Student: The target is coenzyme PQQ synthesis protein D (PqqD) from Microbacterium: MSGYRISPHTAWIEASEHDGPDHVVWAAHLGSGAQFEFTDTGWLIWMLLSDGIGDARALATELARIHAELGAEASRSPFDESTVSAFLADLLADGLVVIDV

The starting antibody Fv, numbered sequentially along each chain, is: VH: QVQLVESGGGVVRPGRSLRLSCAASGFTLSNYPMNWVRQAPGKGLEWVAYINNEGDEKYYRDSVKGRFTISRDDSKNTLYLQMNSLRTEDTAVYYCARLKNPFNVTRLGGPDNGVWGLGTTVTVSS VL: DIVMTQSPLSLSVTPGEPASISCRSSQSLQLLFDSSALDWYLQKPGHSPQLLIYLASKRASGVPDRFSGSGSGTEYTLKISRVEAEDVGVYYCMQNYEAPITFGQGTKLEIK

This is the structural model for those sequences.
């Protein structure tokens, strides 16, 4: 299993393309009408998903790399695979992503 | 309907053992990193132990390392804390917790606050 | 370990008046996008902790807008614009930047 991808039942836009702020995604589940706002790190994960990177380890690696480039030092990154995997499980439960077969 | 319920607390003498249980309902425990946090009478919150969602990374505060073991049984959706060689300073209310993730997502009209149990009391006294 | 230091440790407030609680970390908690791995909890008498603020400034679901968080780096503040009777309890800051996670000492808020 290669990870997750955005559900075909999720409508989303980048806010900056619609007179909104940078680093924001507005999303809705088309079936339920539930609405979501992804900002900052949430925006970054969503954009990586939209680019086809849906594996929790790959996502965590990229987030940790970016954080380290900004001078962060930690024995354990808050963007580890377990934390990313839990977040993706939440998105799956909300119907925003599906398992990518 | 997301809930955590701790059990297994009690009164024991120093040097004895207890096993705490934390039953999860409304979510799959193995999808989330989990923590034990304790609070001595009249004192602040103190982190005790961590297990990642895969179950292969575990961390402990120094004062319990070698004495306490965090584990989980996925078939029972239950988290455990095995506490050996108990000391009077281990006296506390013990909480299990799923902490809020660090990603900026707002579900309009929906909850995403993590989950804490109600706690179970451990008293270690001679 | 990252040491979290709160001040004041005790606060007595007249209903309707503002309150402010400070939290200082022994090292930076800074994350991406001007966020920080710093959460605020309220523990009401006889209850388990409840999340108020995460990422230093984001209100948790269901938390009234009279609660706000700010700060970056090593300095953080929780503000209550108008204190109400149900706000009584102990407030904790918590870092989730690295293991072990650590809490401030707590700030007990009481009504005058």
């Amino acid at each position: 299993m290669s990870g997750y991808r955005i559900s075909p039942h999720t409508a989303w836009i980048e806010a900056s393309e619609h007179d909104g702020p940078d680093h924001v995604v507005w999303a809705a589940h088309l079936g339920s009408g539930a609405q979501f706002e992804f900002t900052d790190t949430g925006w970054l994960i969503w954009m990586l998903l939209s680019d086809g990177i849906g594996d929790a380890r790959a996502l965590a690696t990229e987030l940790a790399r970016i954080h380290a480039e900004l001078g962060a030092e930690a024995s354990r990154s808050p963007f580890d695979e377990s934390t990313v995997s839990a977040f993706l499980a939440d998105l799956l439960a909300d119907g925003l992503v599906v398992i990518d077969v | 309907q997301v809930q955590l319920v701790e059990s297994g607390g009690g009164v024991v003498r120093p040097g004895r053992s207890l096993r705490l249980s934390c039953a999860a309902s409304g979510f799959t425990l193995s999808n989330y990193p989990m923590n034990w946090v304790r609070q001595a009478p009249g004192k602040g919150l103190e982190w005790v132990a961590y297990i990642n969602n895969e179950g292969d990374e575990k961390y402990y505060r120094d004062s319990v390392k070698g004495r306490f073991t965090i584990s989980r049984d996925d078939s029972k959706n239950t988290l455990y804390l095995q506490m050996n060689s108990l000391r009077t300073e281990d006296t506390a209310v013990y909480y299990c917790a799923r902490l809020k993730n660090p990603f900026n997502v707002t579900r309009l009209g929906g909850p995403d606050n993590g989950v804490w149990g109600l706690g179970t009391t451990v008293t270690v006294s001679s | 370990d990252i040491v979290m230091t709160q001040s004041p440790l005790s606060l007595s407030v007249t209903p309707g008046e503002p309150a402010s609680i400070s939290c200082r970390s022994s090292q930076s908690l800074q994350l991406l996008f001007d966020s920080s791995a710093l959460d605020w909890y309220l523990q009401k008498p006889g209850h388990s902790p409840q999340l108020l603020i995460y990422l230093a400034s984001k209100r948790a679901s269901g938390v009234p807008d009279r609660f706000s968080g700010s700060g970056s780096g090593t300095e953080y503040t929780l503000k209550i614009s108008r204190v109400e009777a149900e706000d009584v309890g102990v407030y904790y800051c918590m870092q989730n930047y690295e293991a072990p996670i650590t809490f401030g000492q707590g700030t007990k808020l009481e009504i005058k």

Tutor: Every structure and effect on binding here is a computational prediction, not a measurement.

Student: What happens with heavy N31->L in CDR-H1, plus light E98->V and A99->L in CDR-L3?

Tutor: This variant ranks higher and becomes the parent for further substitutions. Heavy L31 rests against target A89, as the asparagine did. Light V98 still grazes target R76, while light L99 makes no lasting contact. These small differences neither explain the gain nor single out a substitution.

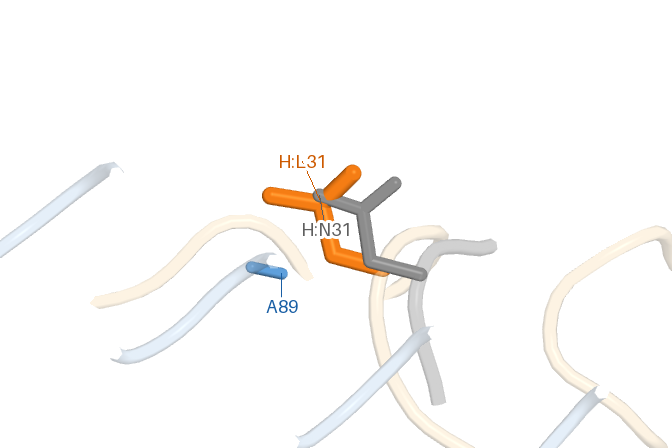
Heavy N31->L beside target A89, with the old side chain gray, the new one orange and the target blue. Only one of the repeated predictions is pictured each time, with dashes for its possible hydrogen bonds; the description keeps to bonds found in a majority of the models.

Student: And heavy L108->P in CDR-H3?

Tutor: It is predicted to boost binding and is carried forward. Leucine made a backbone hydrogen bond with target Q35. Proline, which has no amide hydrogen, lies against A34 and F36 on the same strand. That packing, perhaps with a stiffer loop, may outweigh the lost bond.

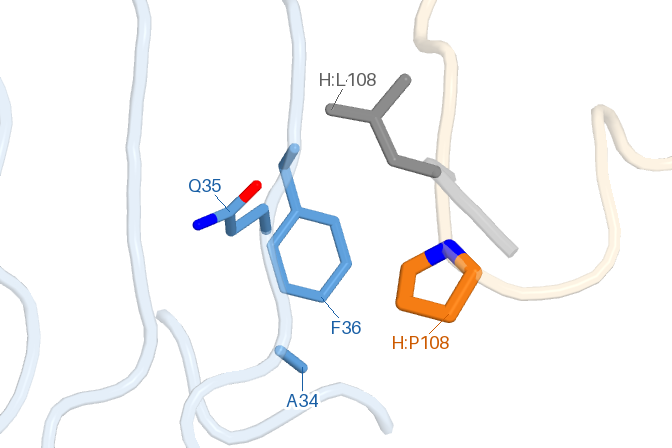
Heavy L108->P with target A34, Q35 and F36.

Student: What about heavy F103->L in the same loop?

Tutor: It comes out behind in the prediction. Phenylalanine sits in a largely hydrophobic pocket formed by target T41, I45, L63, F79, V84 and F87. Leucine keeps most of these and adds T83, but no longer reaches L63, so it probably fills the space less well.

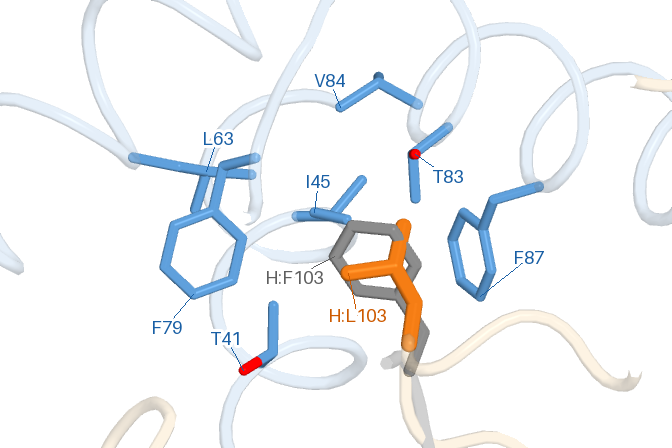
Heavy F103->L among target I45, L63, F79 and F87.

Student: Suppose heavy V105->A and T106->K are combined with light F33->Y in CDR-L1?

Tutor: The combination ranks lower than the parent. Heavy A105 keeps target F38 but loses F87. Heavy K106 retains the backbone bond to target E37, and light Y33 preserves the contacts with target H23, D40 and W43. Reduced hydrophobic packing is a plausible cause, though no substitution is isolated.

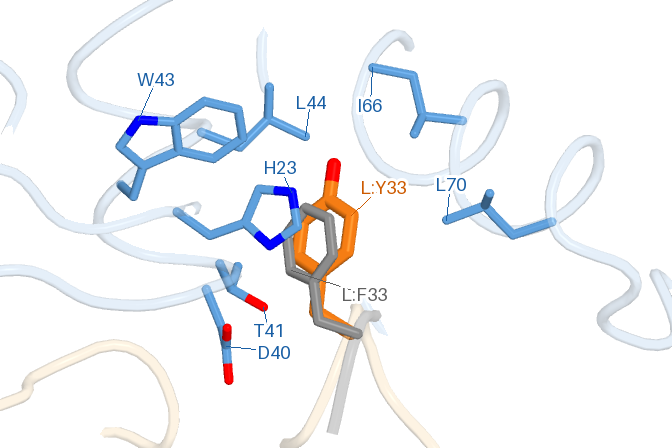
Light F33->Y near target H23, D40 and W43.

Student: How does heavy V105->W fare?

Tutor: It is predicted to be tolerated, with no clear gain, so valine stays. Tryptophan keeps valine's contacts with target F38 and F87 and extends to F36, D90 and L91. Valine apparently covers enough of this patch already.

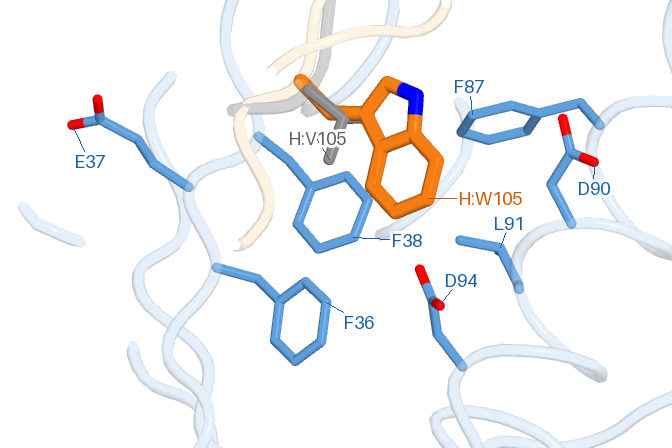
Heavy V105->W with target F36, F38, F87, D90 and L91.

Student: What does light Y97->V do in CDR-L3?

Tutor: It ranks about level with the parent and is not adopted. Tyrosine hydrogen bonds to target H67 and lies against H67 and P78, whereas valine only brushes R76 and P78. The tyrosine's contacts therefore seem dispensable.

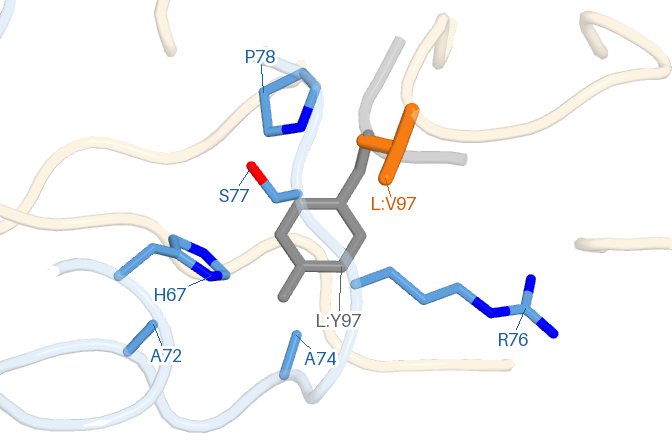
Light Y97->V near target H67, R76 and P78.

Student: How about heavy Y32->R in CDR-H1, heavy F103->W, and light K58->E in CDR-L2?

Tutor: Together they are predicted to be severely damaging. Heavy R32 trades tyrosine's contact with target A86 and hydrogen bond to D90 for a D90 salt bridge. Heavy W103 stays in the pocket but loses target L63, and light E58 gives up a faint contact with target T39. The bulkier ring may fit poorly, but its share of the loss is unknown.

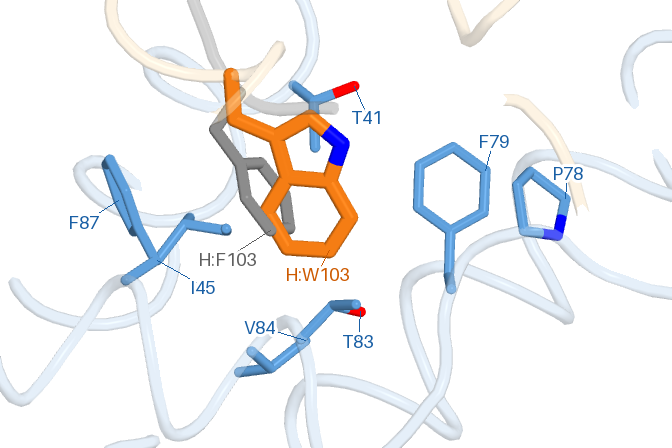
Heavy F103->W among target I45, F79, V84 and F87.

Student: And heavy Y32->I alone?

Tutor: Predicted binding is essentially unchanged, and the parent stands. Isoleucine lets go of target A86 and D90, while heavy R98 forms a salt bridge with D90 that may compensate.

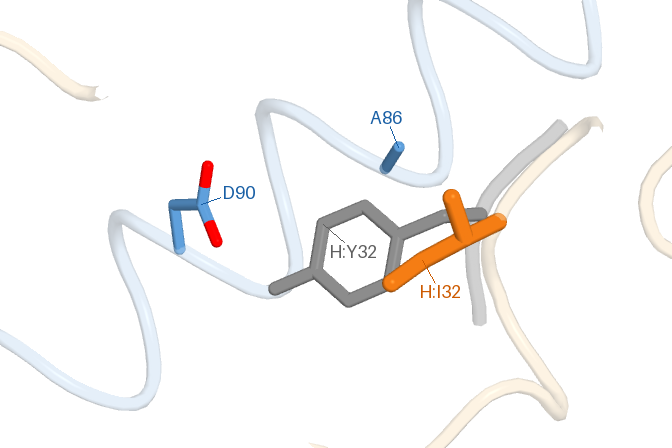
Heavy Y32->I beside target A86 and D90.

Student: What comes of heavy F103->Y?

Tutor: It is predicted to diminish binding. Tyrosine gains a hydrogen bond to target T83 but loses phenylalanine's contacts with T41 and L63. The new bond probably fails to repay the cost of fitting a hydroxyl into a mostly nonpolar pocket.

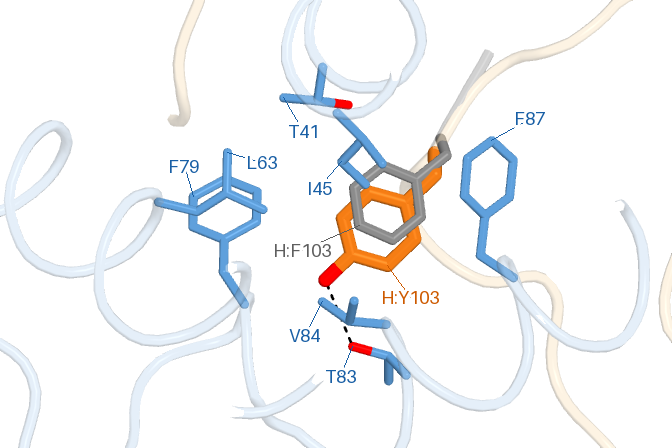
Heavy F103->Y with target T41, L63, T83 and F87.

Student: And at its neighbor, heavy N104->M?

Tutor: That variant ranks lower. Asparagine hydrogen bonds to target T39 through both backbone and side chain, and makes a backbone bond to T41. Methionine abandons these to lie against target F38 and F87. The polar bonds appear to anchor CDR-H3 in a way that hydrophobic contact cannot replace.

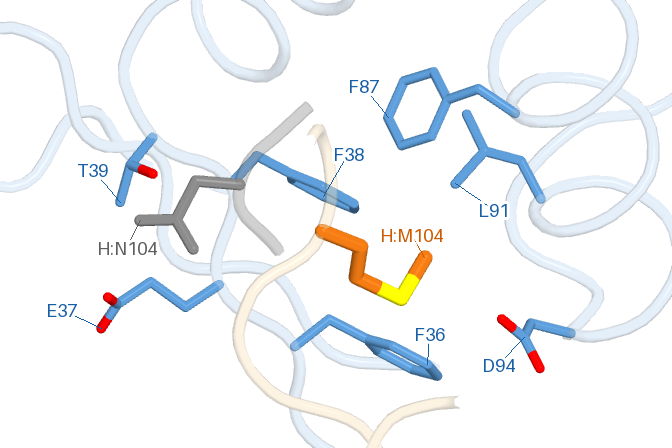
Heavy N104->M near target F38, T39 and F87.

Student: What is the effect of light K58->N?

Tutor: It comes out ahead in the prediction and joins the parent. Lysine only skimmed target T39, and asparagine has no persistent contact, so the benefit looks indirect. Light L32 now meets target D40, and light F33 and D34 gain backbone hydrogen bonds to it, suggesting that CDR-L1 settles more favorably there.

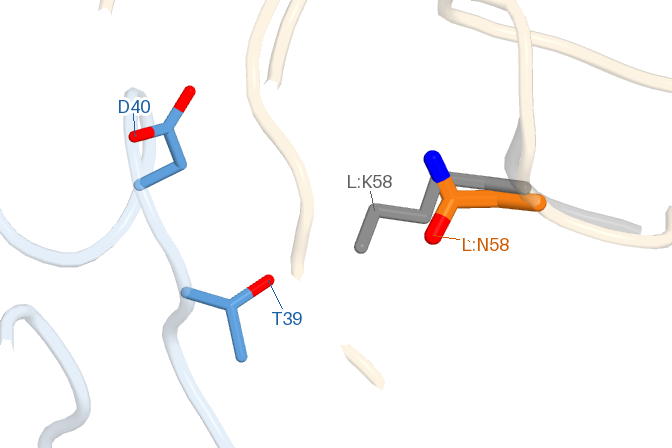
Light K58->N near target T39 and D40.

Student: What of heavy L31->F, heavy Y50->F in CDR-H2, and light L31->Y in CDR-L1?

Tutor: This variant ranks far lower than the new parent. Heavy F31 picks up target A89, while heavy F50 loses marginal contacts with target D80 and S82. Light Y31 keeps target P78 and F79 but loses T41, and light L32 slips off target D40 and T41. A displaced CDR-L1 could be responsible, though the substitutions cannot be separated.

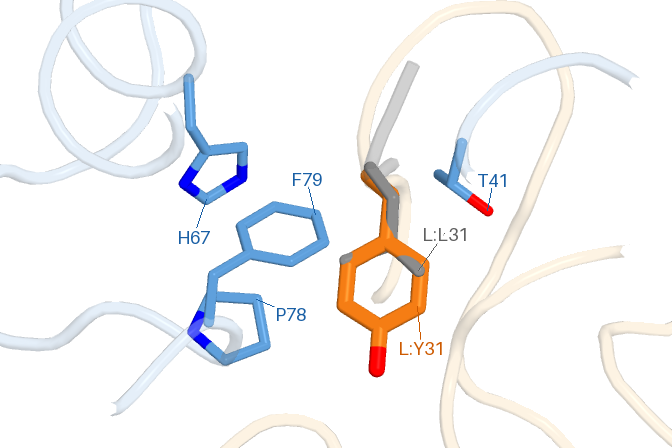
Light L31->Y with target T41, H67, P78 and F79.

Student: Suppose CDR-H3 takes heavy F103->I, T106->F and P108->I together?

Tutor: They are predicted to diminish binding sharply. Heavy I103 loses target L63 and F79. Heavy F106 keeps the backbone bond to target E37, while heavy I108 restores the one to Q35 but gives up A34 and F36. Both an underfilled pocket and the missing proline would fit the single substitutions seen earlier.

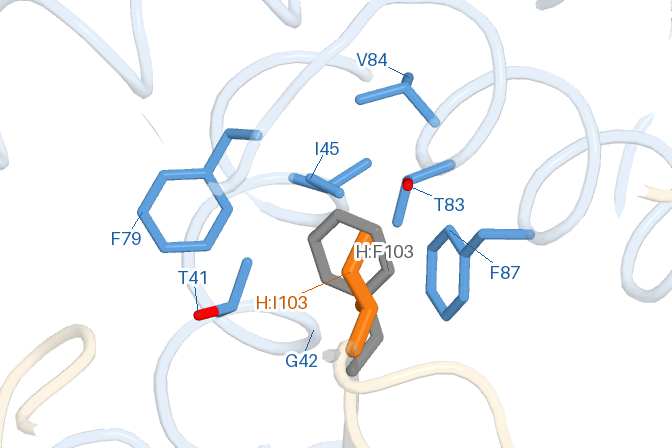
Heavy F103->I among target T41, I45, F79 and F87.

Student: Where does light F33->N land?

Tutor: It comes out even in the prediction, so the parent keeps phenylalanine. Asparagine preserves the contact with target H23 and the backbone bond to D40, and adds hydrogen bonds to both. This polar surface does not seem to require an aromatic ring.

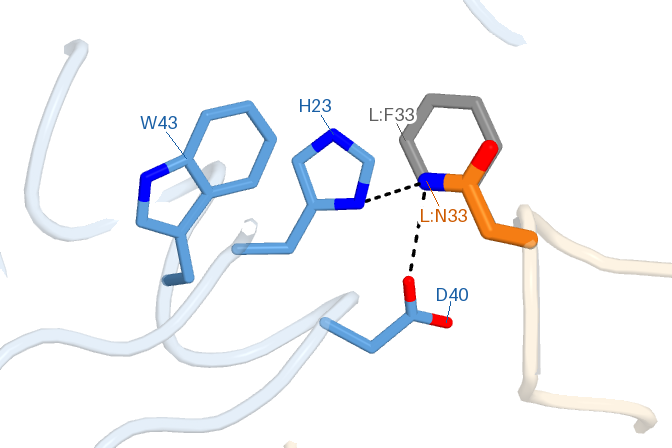
Light F33->N beside target H23, D40 and W43.

Student: What about heavy N104->Y with light Q30->Y and L31->H?

Tutor: That set falls far behind in the prediction. Heavy Y104 leaves target T39 and T41 for F38, F87, D90 and L91, with a hydrogen bond to D94. Light Y30 loses the backbone bond to target H67, and light H31 hydrogen bonds to target T41 but loses P78. The shift at heavy 104 resembles methionine's, although the light substitutions may contribute too.

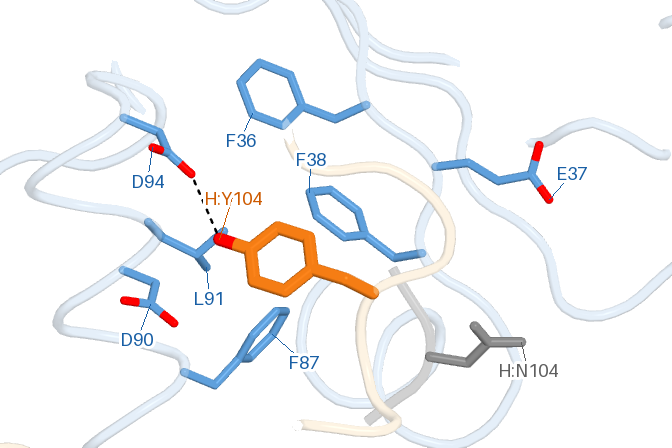
Heavy N104->Y with target F38, F87, D90, L91 and D94.

Student: And heavy N104->D?

Tutor: It is predicted to be highly damaging. Aspartate is nearly the same shape as asparagine and keeps the backbone bond to target T39, but it loses the bond to T41 and brings a negative charge close to D40. Repulsion is a likely cause, and light L32 also parts from target D40 and T41.

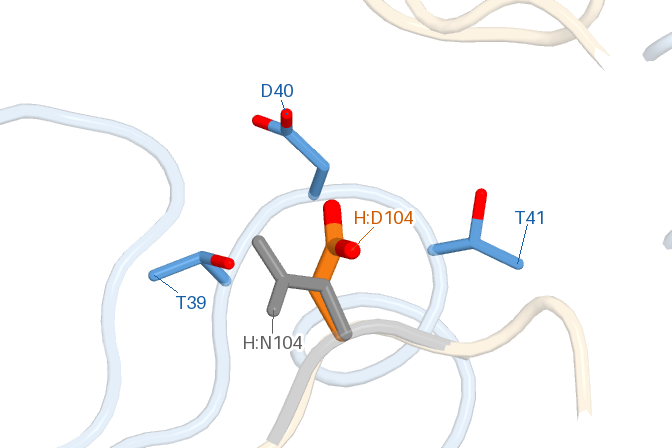
Heavy N104->D beside target T39, D40 and T41.

Student: Which variant ranks highest overall?

Tutor: The one carrying heavy N31->L and L108->P with light K58->N, E98->V and A99->L. It ranks far higher than the start and has a confidently predicted interface: VH: QVQLVESGGGVVRPGRSLRLSCAASGFTLSLYPMNWVRQAPGKGLEWVAYINNEGDEKYYRDSVKGRFTISRDDSKNTLYLQMNSLRTEDTAVYYCARLKNPFNVTRPGGPDNGVWGLGTTVTVSS VL: DIVMTQSPLSLSVTPGEPASISCRSSQSLQLLFDSSALDWYLQKPGHSPQLLIYLASNRASGVPDRFSGSGSGTEYTLKISRVEAEDVGVYYCMQNYVLPITFGQGTKLEIK

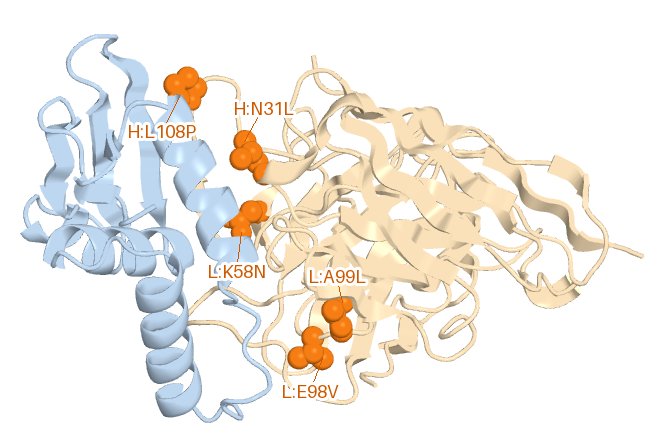
The final complex, with the target pale blue, the binder pale orange and side chains that differ from the start as orange spheres.

Student: So what does this target want from a binder?

Tutor: The predictions favor an interface built on CDR-H3. Heavy 103 does best as phenylalanine, reaching target L63 in the hydrophobic pocket, and heavy 104 as a neutral asparagine bonded to target T39 and T41. Valine suffices at heavy 105 against target F38 and F87, with room for tryptophan, and proline is preferred at heavy 108 along target A34 to F36. Heavy T106 pairs with the backbone of target E37, and heavy R107 forms a salt bridge with target D94, though neither is tested alone.

On the light chain, the predictions favor asparagine over lysine at 58, with CDR-L1 gathered around target D40. Light 33, light 97 and heavy 32 each tolerate a quite different side chain. The changes to avoid are resizing or adding polarity to heavy F103, swapping heavy N104 for a bulky hydrophobic residue, and putting a negative charge at that position, next to target D40.